The target was a HEPN AbiU2-like domain-containing protein from Ignavibacteriota.

Target sequence: MNLSENKLGINNLFKKFKENLLSYLYLLKSEFQEVNVLINELKNYEPFKLDVREATPTHNALNIAVVISYARNFKRSYGFNNIEEINTQLRKDFTDEENKLHKRIITERDKEFAHSDASANDIQIYYREFFSHSRKTVRQLLEKNELLMLQKMVSKIRTEIDNQIKYINN

Starting antibody Fv, with heavy (HC) and light (LC) chains each numbered sequentially: VH: EVQLVQSGAEVKKPGSSVKVSCKASGGSFSKSDISWVRQAPGQGLEWMGVIAPSVGTANYAQKFQGRVTITADESTSTAYMELSSLRSEDTAVYYCARRRTGSQLVESWGQGTLVTVSS VL: NFMLTQPHSVSESPGKTVTISCTRSSGSLLTHGAQWYQQRPGSAPTTVIYEFFNRPSGVPDRFSGSIDSSSNSASLTISGLKTEDEADYYCQSSHTFTRTYVFGGGTKLTVL

Predicted starting complex, target first:
Amino acid sequence: MNLSENKLGINNLFKKFKENLLSYLYLLKSEFQEVNVLINELKNYEPFKLDVREATPTHNALNIAVVISYARNFKRSYGFNNIEEINTQLRKDFTDEENKLHKRIITERDKEFAHSDASANDIQIYYREFFSHSRKTVRQLLEKNELLMLQKMVSKIRTEIDNQIKYINN
Amino acid sequence: EVQLVQSGAEVKKPGSSVKVSCKASGGSFSKSDISWVRQAPGQGLEWMGVIAPSVGTANYAQKFQGRVTITADESTSTAYMELSSLRSEDTAVYYCARRRTGSQLVESWGQGTLVTVSS
Amino acid sequence: NFMLTQPHSVSESPGKTVTISCTRSSGSLLTHGAQWYQQRPGSAPTTVIYEFFNRPSGVPDRFSGSIDSSSNSASLTISGLKTEDEADYYCQSSHTFTRTYVFGGGTKLTVL
């Protein structure tokens, strides 16, 4: 082995990380724009019922869509080791109450599925597994005040995504 | 070729504020960021914060959050660091450092500004 | 937050080789980067290595850098030591996502 070969390999990994991070941030930008749209659709849905047994199938479906679209962006990476750091940064300005709502939306059962060595694009597997968790979570519908809080949380995330994109491109 | 020239030494009383300037010459000011780094007597380097004119905001080390303000004036190619509520522990040499965009290279450092805080 | 750990001091004779280590406590050094600075007494720091192994113009090729991703550490190696290399050496890395910077505690190099 010589120093030139080790150095070239490491430079390639360093550059590749920055390109992958930028691509991921643009994906997240698009994803959280969609989450915001779904929150607005749910907020404006009538009739709005707090009791799952009284809520229409459409209300329940919208609630599931909001929960799933938000939570899928915080899955643990099996091949992109920096997702936890990014996810922590995106939530840096969350209040304690916002973090509590975040945790309620995210389930701990993902720990059992974290052993997969899959790449960052293993979204289909997480989506199916998360959907099973969401059916349990969705039995407790998001209240209007929780939707307002979630909208503020998404706004904070979108702002930080934009800032991160600017800094990488800097 | 890029030079950073800082304002002169200052003697301050506890509880007051100091504002140190850092004038850049050469290169594109908008395509760089300016960090502020201090060094107390006999101690190591301590990063305080950075400003990137192209982003328009500063970021600060948590230790200095609330006491430090870093600004930049593109028309004069000058960055400023203001540290408030001075204590004797703030006695240090204060450096500005310029990093060009696209790499992690700090290409130049200012000469340093001694700030002495004594009663 | 993270820390960078360096040895407090190292010493070696003129003409010999010294290596100074820098270990990052959390987050991958490979993704966040590592720089090395030399500070002679009474002077501002100067960059001797950036992005693990790159030398700025004017830095002699006897200064070299390396990284060991498995131990999450970077190293500065100075071969053919000269008395003028006697200085304090700081490693530095960043927190890419917060856009903040951290220095190691510094290593005093004595050339005996």
């Amino acid at each position: 082995m010589n120093l030139s070969e080790n150095k070239l390999g490491i430079n390639n990994l360093f550059k590749k990380f920055k390109e992958n991070l930028l691509s991921y941030l643009y994906l997240l930008k698009s994803e959280f724009q969609e989450v915001n749209v779904l929150i607005n659709e749910l907020k404006n849905y009538e009739p709005f019922k707090l009791d799952v047994r009284e809520a229409t199938p459409t209300h329940n479906a919208l609630n599931i869509a909001v929960v799933i679209s938000y939570a899928r962006n915080f899955k643990r990476s099996y091949g992109f080791n920096n997702i936890e750091e990014i996810n922590t940064q995106l939530r840096k300005d969350f209040t304690d109450e916002e973090n509590k709502l975040h945790k309620r939306i995210i389930t701990e059962r993902d720990k059992e599925f974290a052993h997969s060595d899959a790449s960052a694009n293993d979204i289909q597997i997480y989506y199916r597994e998360f959907f099973s968790h969401s059916r349990k979570t969705v039995r407790q519908l998001l209240e209007k005040n929780e939707l307002l809080m979630l909208q503020k949380m998404v706004s904070k995330i979108r702002t930080e995504i934009d800032n991160q994109i600017k800094y990488i491109n800097n | 070729e890029v030079q950073l020239v800082q304002s002169g030494a200052e003697v301050k009383k506890p509880g007051s504020s100091v504002k140190v300037s850092c004038k850049a010459s050469g290169g594109s000011f908008s395509k760089s960021d300016i960090s502020w780094v201090r060094q107390a007597p006999g101690q190591g380097l301590e990063w305080m914060g950075v400003i990137a004119p192209s982003v328009g905001t500063a970021n600060y080390a948590q230790k200095f959050q609330g006491r430090v303000t870093i600004t930049a004036d593109e028309s004069t190619s000058t960055a400023y660091m203001e540290l408030s509520s001075l204590r004797s522990e703030d006695t240090a040499v204060y450096y500005c450092a310029r990093r060009r965009t696209g790499s992690q290279l700090v290409e130049s450092w200012g000469q340093g500004t001694l700030v002495t805080v004594s009663s | 937050n993270f820390m960078l750990t360096q040895p407090h001091s190292v010493s070696e004779s003129p003409g010999k080789t010294v290596t100074i280590s820098c270990t990052r406590s959390s987050g991958s050094l490979l993704t966040h980067g590592a720089q090395w600075y030399q500070q002679r007494p009474g002077s501002a720091p100067t960059t001797v290595i950036y992005e693990f192994f790159n030398r700025p113009s004017g830095v002699p090729d006897r200064f070299s850098g390396s990284i060991d991703s498995s131990s999450n550490s970077a190293s500065l190696t100075i071969s053919g030591l000269k008395t003028e290399d006697e200085a304090d050496y700081y490693c530095q890395s960043s927190h890419t996502f917060t856009r903040t910077y951290v220095f190691g505690g510094g290593t005093k190099l004595t050339v005996l």

All structures and binding outcomes described here were computed rather than measured.

## Mutant 1

Changing LC leucine 30 to tyrosine and LC threonine 98 to glutamate reduced predicted binding. In the parent, LC Leu30 grazed target Ile10, Leu13 and Phe14, and LC Thr98 grazed target Gln89. The mutant could not be placed reliably, leaving the cause unresolved.

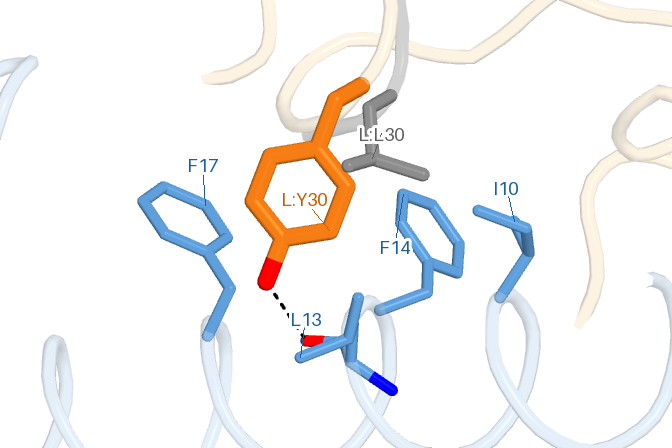
LC leucine 30 to tyrosine (old side chain gray, new orange) beside target Ile10, Leu13, Phe14 and Phe17 (blue). Here and below, any dashes link polar atoms that lie close in one sampled model; the text goes by what most predictions agree on, which may be fewer bonds.

## Mutant 2

HC threonine 101 to isoleucine left predicted binding essentially unchanged. Threonine in this CDR-H3 position rested against target Asn170; isoleucine also reached target Tyr167, as did HC Ala52. The added packing brought no clear advantage, and the parent was retained.

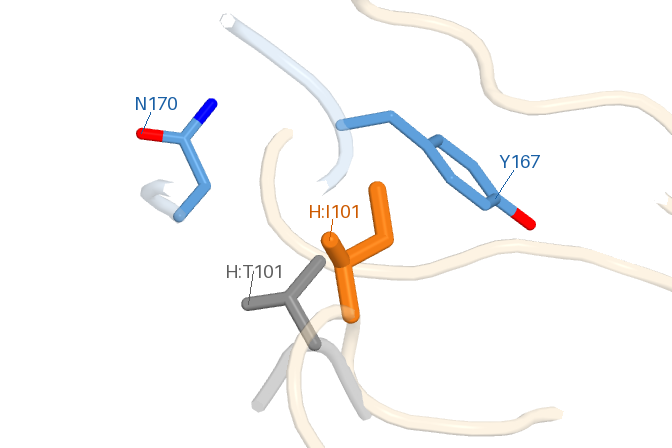
HC threonine 101 to isoleucine near target Tyr167 and Asn170, with the old binder overlaid on the new pose.

## Mutant 3

With HC valine 55 to methionine, LC histidine 32 to asparagine and LC phenylalanine 53 to tryptophan, the modelled interface deteriorated. HC Val55 had contacted target Tyr167, LC His32 had hydrogen-bonded to target Glu85, and LC Phe53 had lain against target Lys7, Ile10 and Asn11. No dependable binding geometry emerged, and all three changes were dropped.

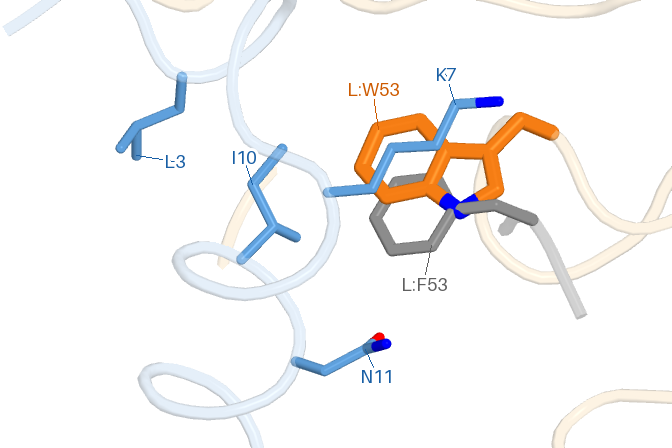
LC phenylalanine 53 to tryptophan beside target Lys7, Ile10 and Asn11.

## Mutant 4

LC leucine 30 to tyrosine and LC threonine 31 to isoleucine made little difference to predicted affinity and were not kept. The tyrosine packed against target Leu13 and the isoleucine maintained contact with target Phe17, while LC Arg99 lost its hydrogen bond to target Tyr167. Tolerance of the tyrosine here suggested that the glutamate had been the liability in mutant 1.

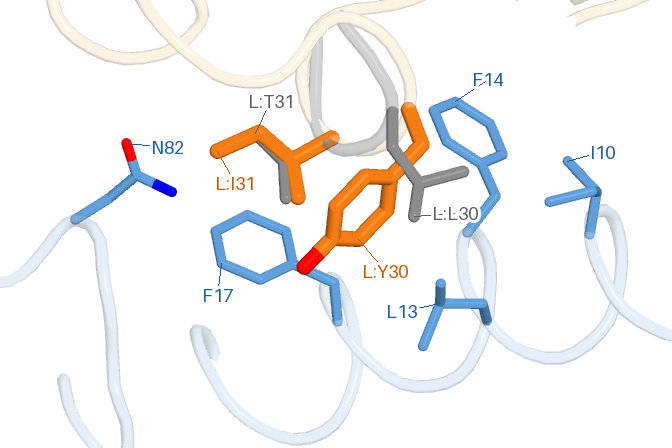
LC threonine 31 to isoleucine and leucine 30 to tyrosine near target Leu13, Phe17 and Asn82.

## Mutant 5

LC glycine 33 to serine with LC phenylalanine 97 to serine was predicted to diminish binding, so the parent stood. LC Gly33 had only brushed target Phe14, whereas LC Phe97 had nestled among target Phe17, Leu21, Glu85, Ile86 and Gln89. Losing that aromatic ring was the likelier cause, although the mutant gave no trustworthy model.

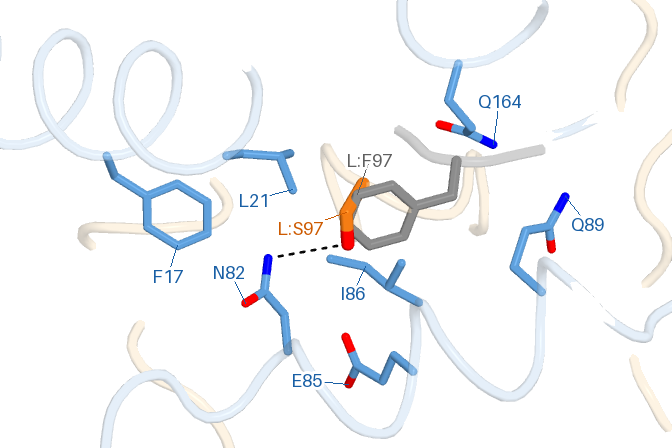
LC phenylalanine 97 to serine among target Phe17, Leu21, Glu85, Ile86 and Gln89.

## Mutant 6

LC phenylalanine 53 to valine increased predicted affinity. Valine kept the contacts with target Lys7 and Ile10 but gave up target Asn11, which now hydrogen-bonded to LC Asn54. The smaller side chain may have let CDR-L2 settle closer, even though LC Arg55 approached the like-charged target Lys7. This mutant became the parent.

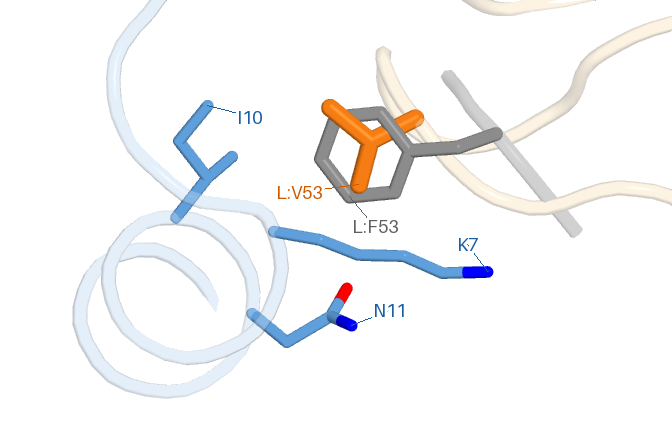
LC phenylalanine 53 to valine beside target Lys7, Ile10 and Asn11.

## Mutant 7

Together, LC histidine 32 to lysine, histidine 95 to asparagine and arginine 99 to phenylalanine were expected to hurt binding and were discarded. The lysine replaced a hydrogen bond to target Glu85 with a salt bridge, while LC positions 95 and 99 still met target Glu85 and Tyr167, respectively. These contacts did not explain the decline.

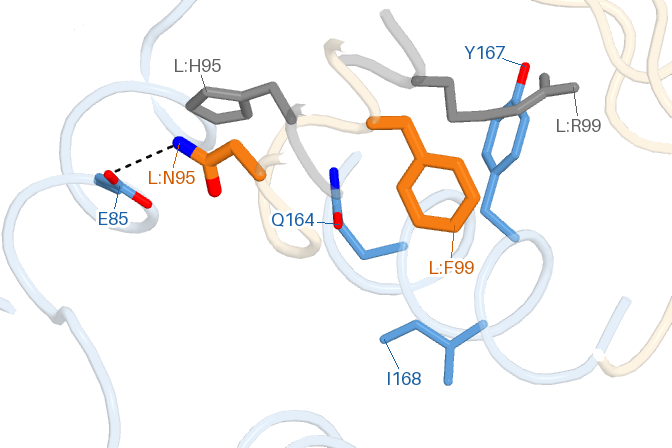
LC arginine 99 to phenylalanine and histidine 95 to asparagine near target Glu85, Gln164 and Tyr167.

## Mutant 8

After LC threonine 31 to histidine, threonine 98 to serine and tyrosine 101 to phenylalanine, predicted binding was about the same. LC His31 preserved packing with target Phe17 and added a hydrogen bond to target Asn82, perhaps offset by the cost of displacing water. The other two positions remained peripheral, and the parent was kept.

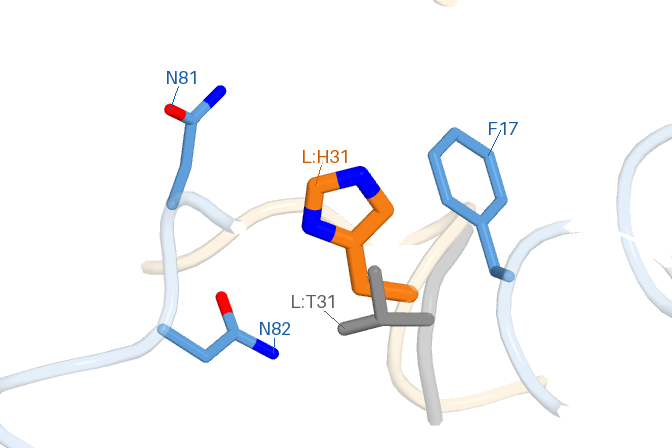
LC threonine 31 to histidine beside target Phe17, Asn81 and Asn82.

## Mutant 9

HC valine 55 to leucine and LC histidine 95 to asparagine improved the modelled interface, and both were carried forward. The longer leucine packed against target Lys166, which valine had scarcely reached, while LC position 95 drew away from target Glu85. Contact with target Phe17 passed from LC Thr31 to LC Leu30. Leucine's reach plausibly helped, but neither change was tested alone.

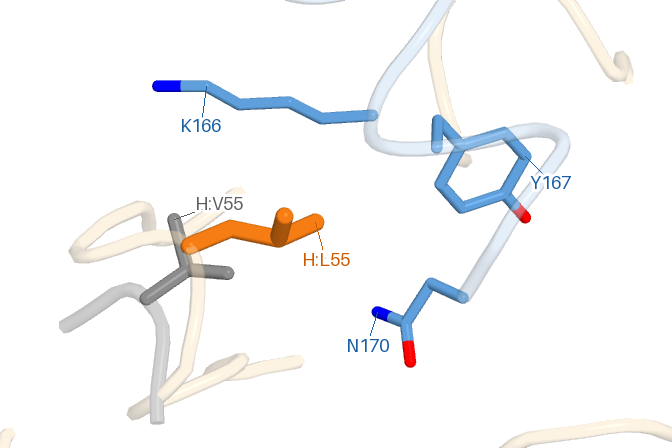
HC valine 55 to leucine near target Lys166, Tyr167 and Asn170.

## Mutant 10

LC leucine 30 to isoleucine with LC arginine 99 to phenylalanine decreased predicted affinity and was set aside. Isoleucine held target Leu13 but lost target Phe17 to LC Thr31. Phenylalanine kept target Tyr167 and added target Asn170, which also gained a hydrogen bond from HC Arg99. The shared change with mutant 7 hinted that arginine suited LC position 99 better.

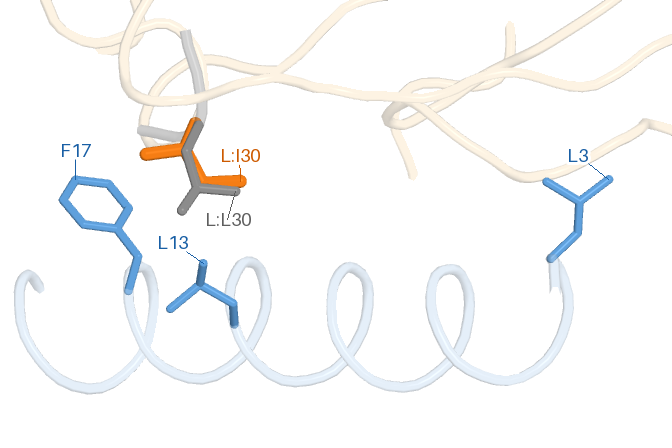
LC leucine 30 to isoleucine beside target Leu3, Leu13 and Phe17.

## Mutant 11

HC alanine 52 to isoleucine and LC threonine 98 to serine were predicted to boost binding, giving a new parent. Alanine had made no consistent contact, whereas isoleucine packed against target Tyr167. Hydrogen bonds formed from HC Asp33 to target Tyr167 and from the HC Ser54 backbone to target Lys166, and HC Leu55 reached target Asn163. LC position 98 still only skimmed target Gln89, to which LC Phe97 lost a backbone hydrogen bond. Better enclosure of the target tyrosine was a plausible explanation, though the isoleucine was not tested separately.

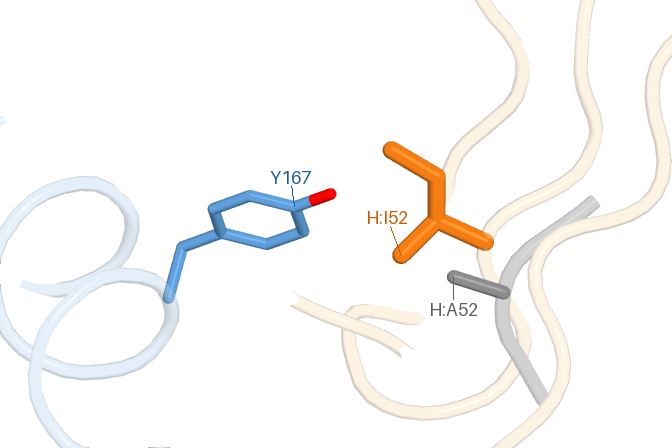
HC alanine 52 to isoleucine beside target Tyr167.

## Mutant 12

HC leucine 105 to lysine had no appreciable effect on predicted binding and was not adopted. Neither side chain engaged the target consistently, which probably explained why the charge was tolerated.

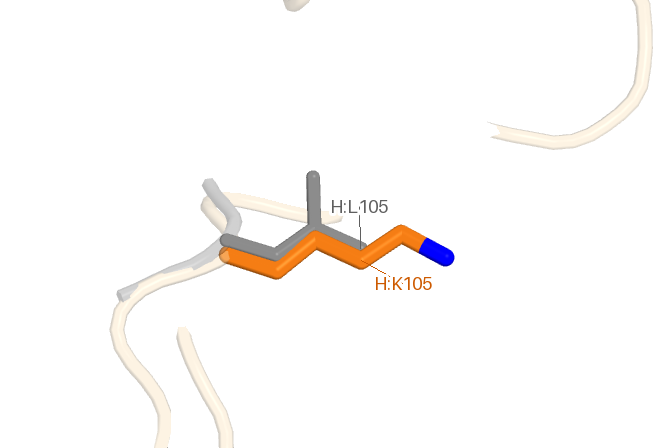
HC leucine 105 to lysine, with no target residue near enough to draw.

## Mutant 13

With HC threonine 101 to asparagine, predicted affinity stayed roughly level. Packing with target Tyr167 and a backbone hydrogen bond to target Asn170 gave way to packing with that asparagine, which gained a hydrogen bond from HC Ser54. The exchanges apparently balanced, and the parent remained.

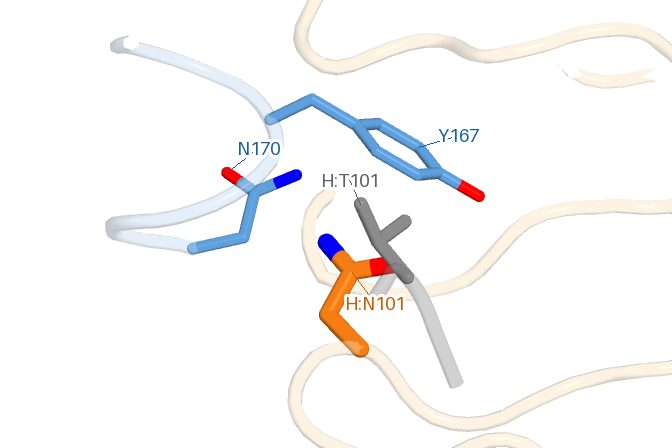
HC threonine 101 to asparagine near target Tyr167 and Asn170.

## Mutant 14

On combining HC serine 54 to isoleucine, LC threonine 31 to isoleucine and LC phenylalanine 52 to isoleucine, predicted binding improved. HC Ile54 kept the backbone hydrogen bond to target Lys166 and added packing against target Asn170. LC Ile31 held target Asn82 and, along with LC Phe97, gained target Phe17. LC Ile52 retained target Phe14 but released target Ile10. Added nonpolar contact may have outweighed that loss, and all three changes were kept.

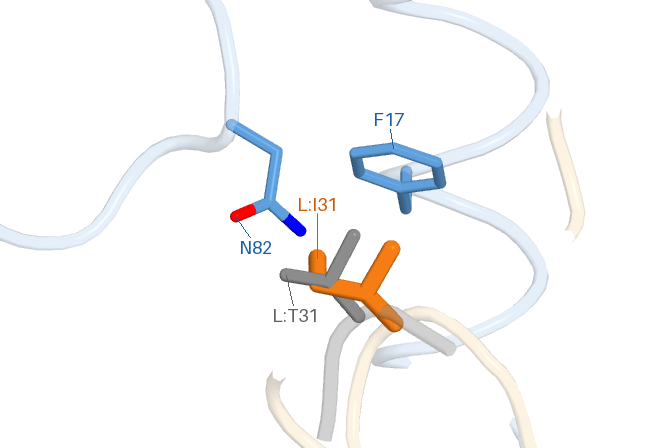
LC threonine 31 to isoleucine beside target Phe17 and Asn82.

## Mutant 15

LC histidine 32 to asparagine, isoleucine 52 to methionine and phenylalanine 97 to histidine reduced predicted binding and were rejected. The asparagine lost the hydrogen bond to target Glu85, while the methionine recovered target Ile10. LC His97 gained hydrogen bonds to target Asn82 and Gln164 but lost target Phe17. The gains seemingly could not repay the lost Glu85 bond or aromatic packing.

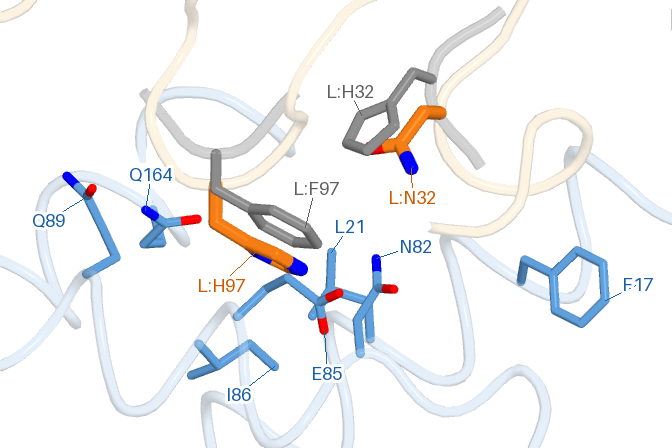
LC phenylalanine 97 to histidine and histidine 32 to asparagine near target Phe17, Asn82, Glu85 and Gln164.

## Mutant 16

With LC histidine 32 to lysine, valine 53 to phenylalanine and serine 98 to isoleucine, the modelled interface deteriorated sharply, and the parent was retained. The original residues had respectively bonded to target Glu85, packed against target Lys7 and Ile10, and grazed target Gln89. The mutant's placement was too uncertain to assign contacts, but undoing the change from mutant 6 probably contributed.

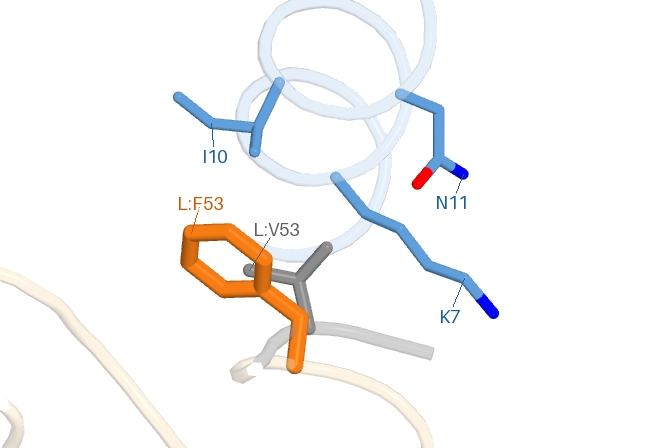
LC valine 53 to phenylalanine beside target Lys7, Ile10 and Asn11.

## Final design and target preferences

Mutant 14, which incorporated the changes from mutants 6, 9 and 11, was the best overall. Its interface was modelled with confidence, and predicted binding was greatly improved over the start.

Final sequence: VH: EVQLVQSGAEVKKPGSSVKVSCKASGGSFSKSDISWVRQAPGQGLEWMGVIIPILGTANYAQKFQGRVTITADESTSTAYMELSSLRSEDTAVYYCARRRTGSQLVESWGQGTLVTVSS VL: NFMLTQPHSVSESPGKTVTISCTRSSGSLLIHGAQWYQQRPGSAPTTVIYEIVNRPSGVPDRFSGSIDSSSNSASLTISGLKTEDEADYYCQSSNTFSRTYVFGGGTKLTVL

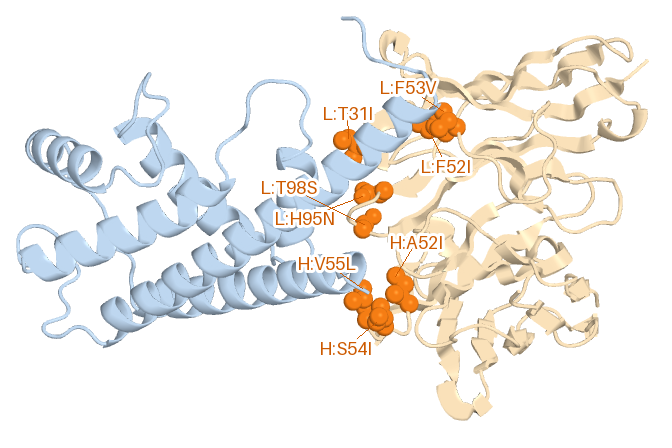
The final complex, with the target pale blue, the binder pale orange and side chains differing from the start as orange spheres.

The predictions favored aliphatic side chains around two target patches. At target Asn163, Lys166, Tyr167 and Asn170, these were HC Ile52, Ile54 and Leu55, supported by a hydrogen bond from HC Asp33. Along the target helix from Lys7 to Phe17, they were LC Leu30, Ile31, Ile52 and Val53. The favored design also kept aromatic LC Phe97 against target Phe17, Leu21 and Ile86, LC His32 hydrogen-bonded to target Glu85, and LC Arg99 salt-bridged to target Glu160.

The predictions disfavored a bulky aromatic at LC position 53, the only preference isolated by a single change. Combinations that replaced LC His32, Phe97 or Arg99 consistently fared worse, while the changes tried at HC positions 101 and 105 offered no predicted benefit.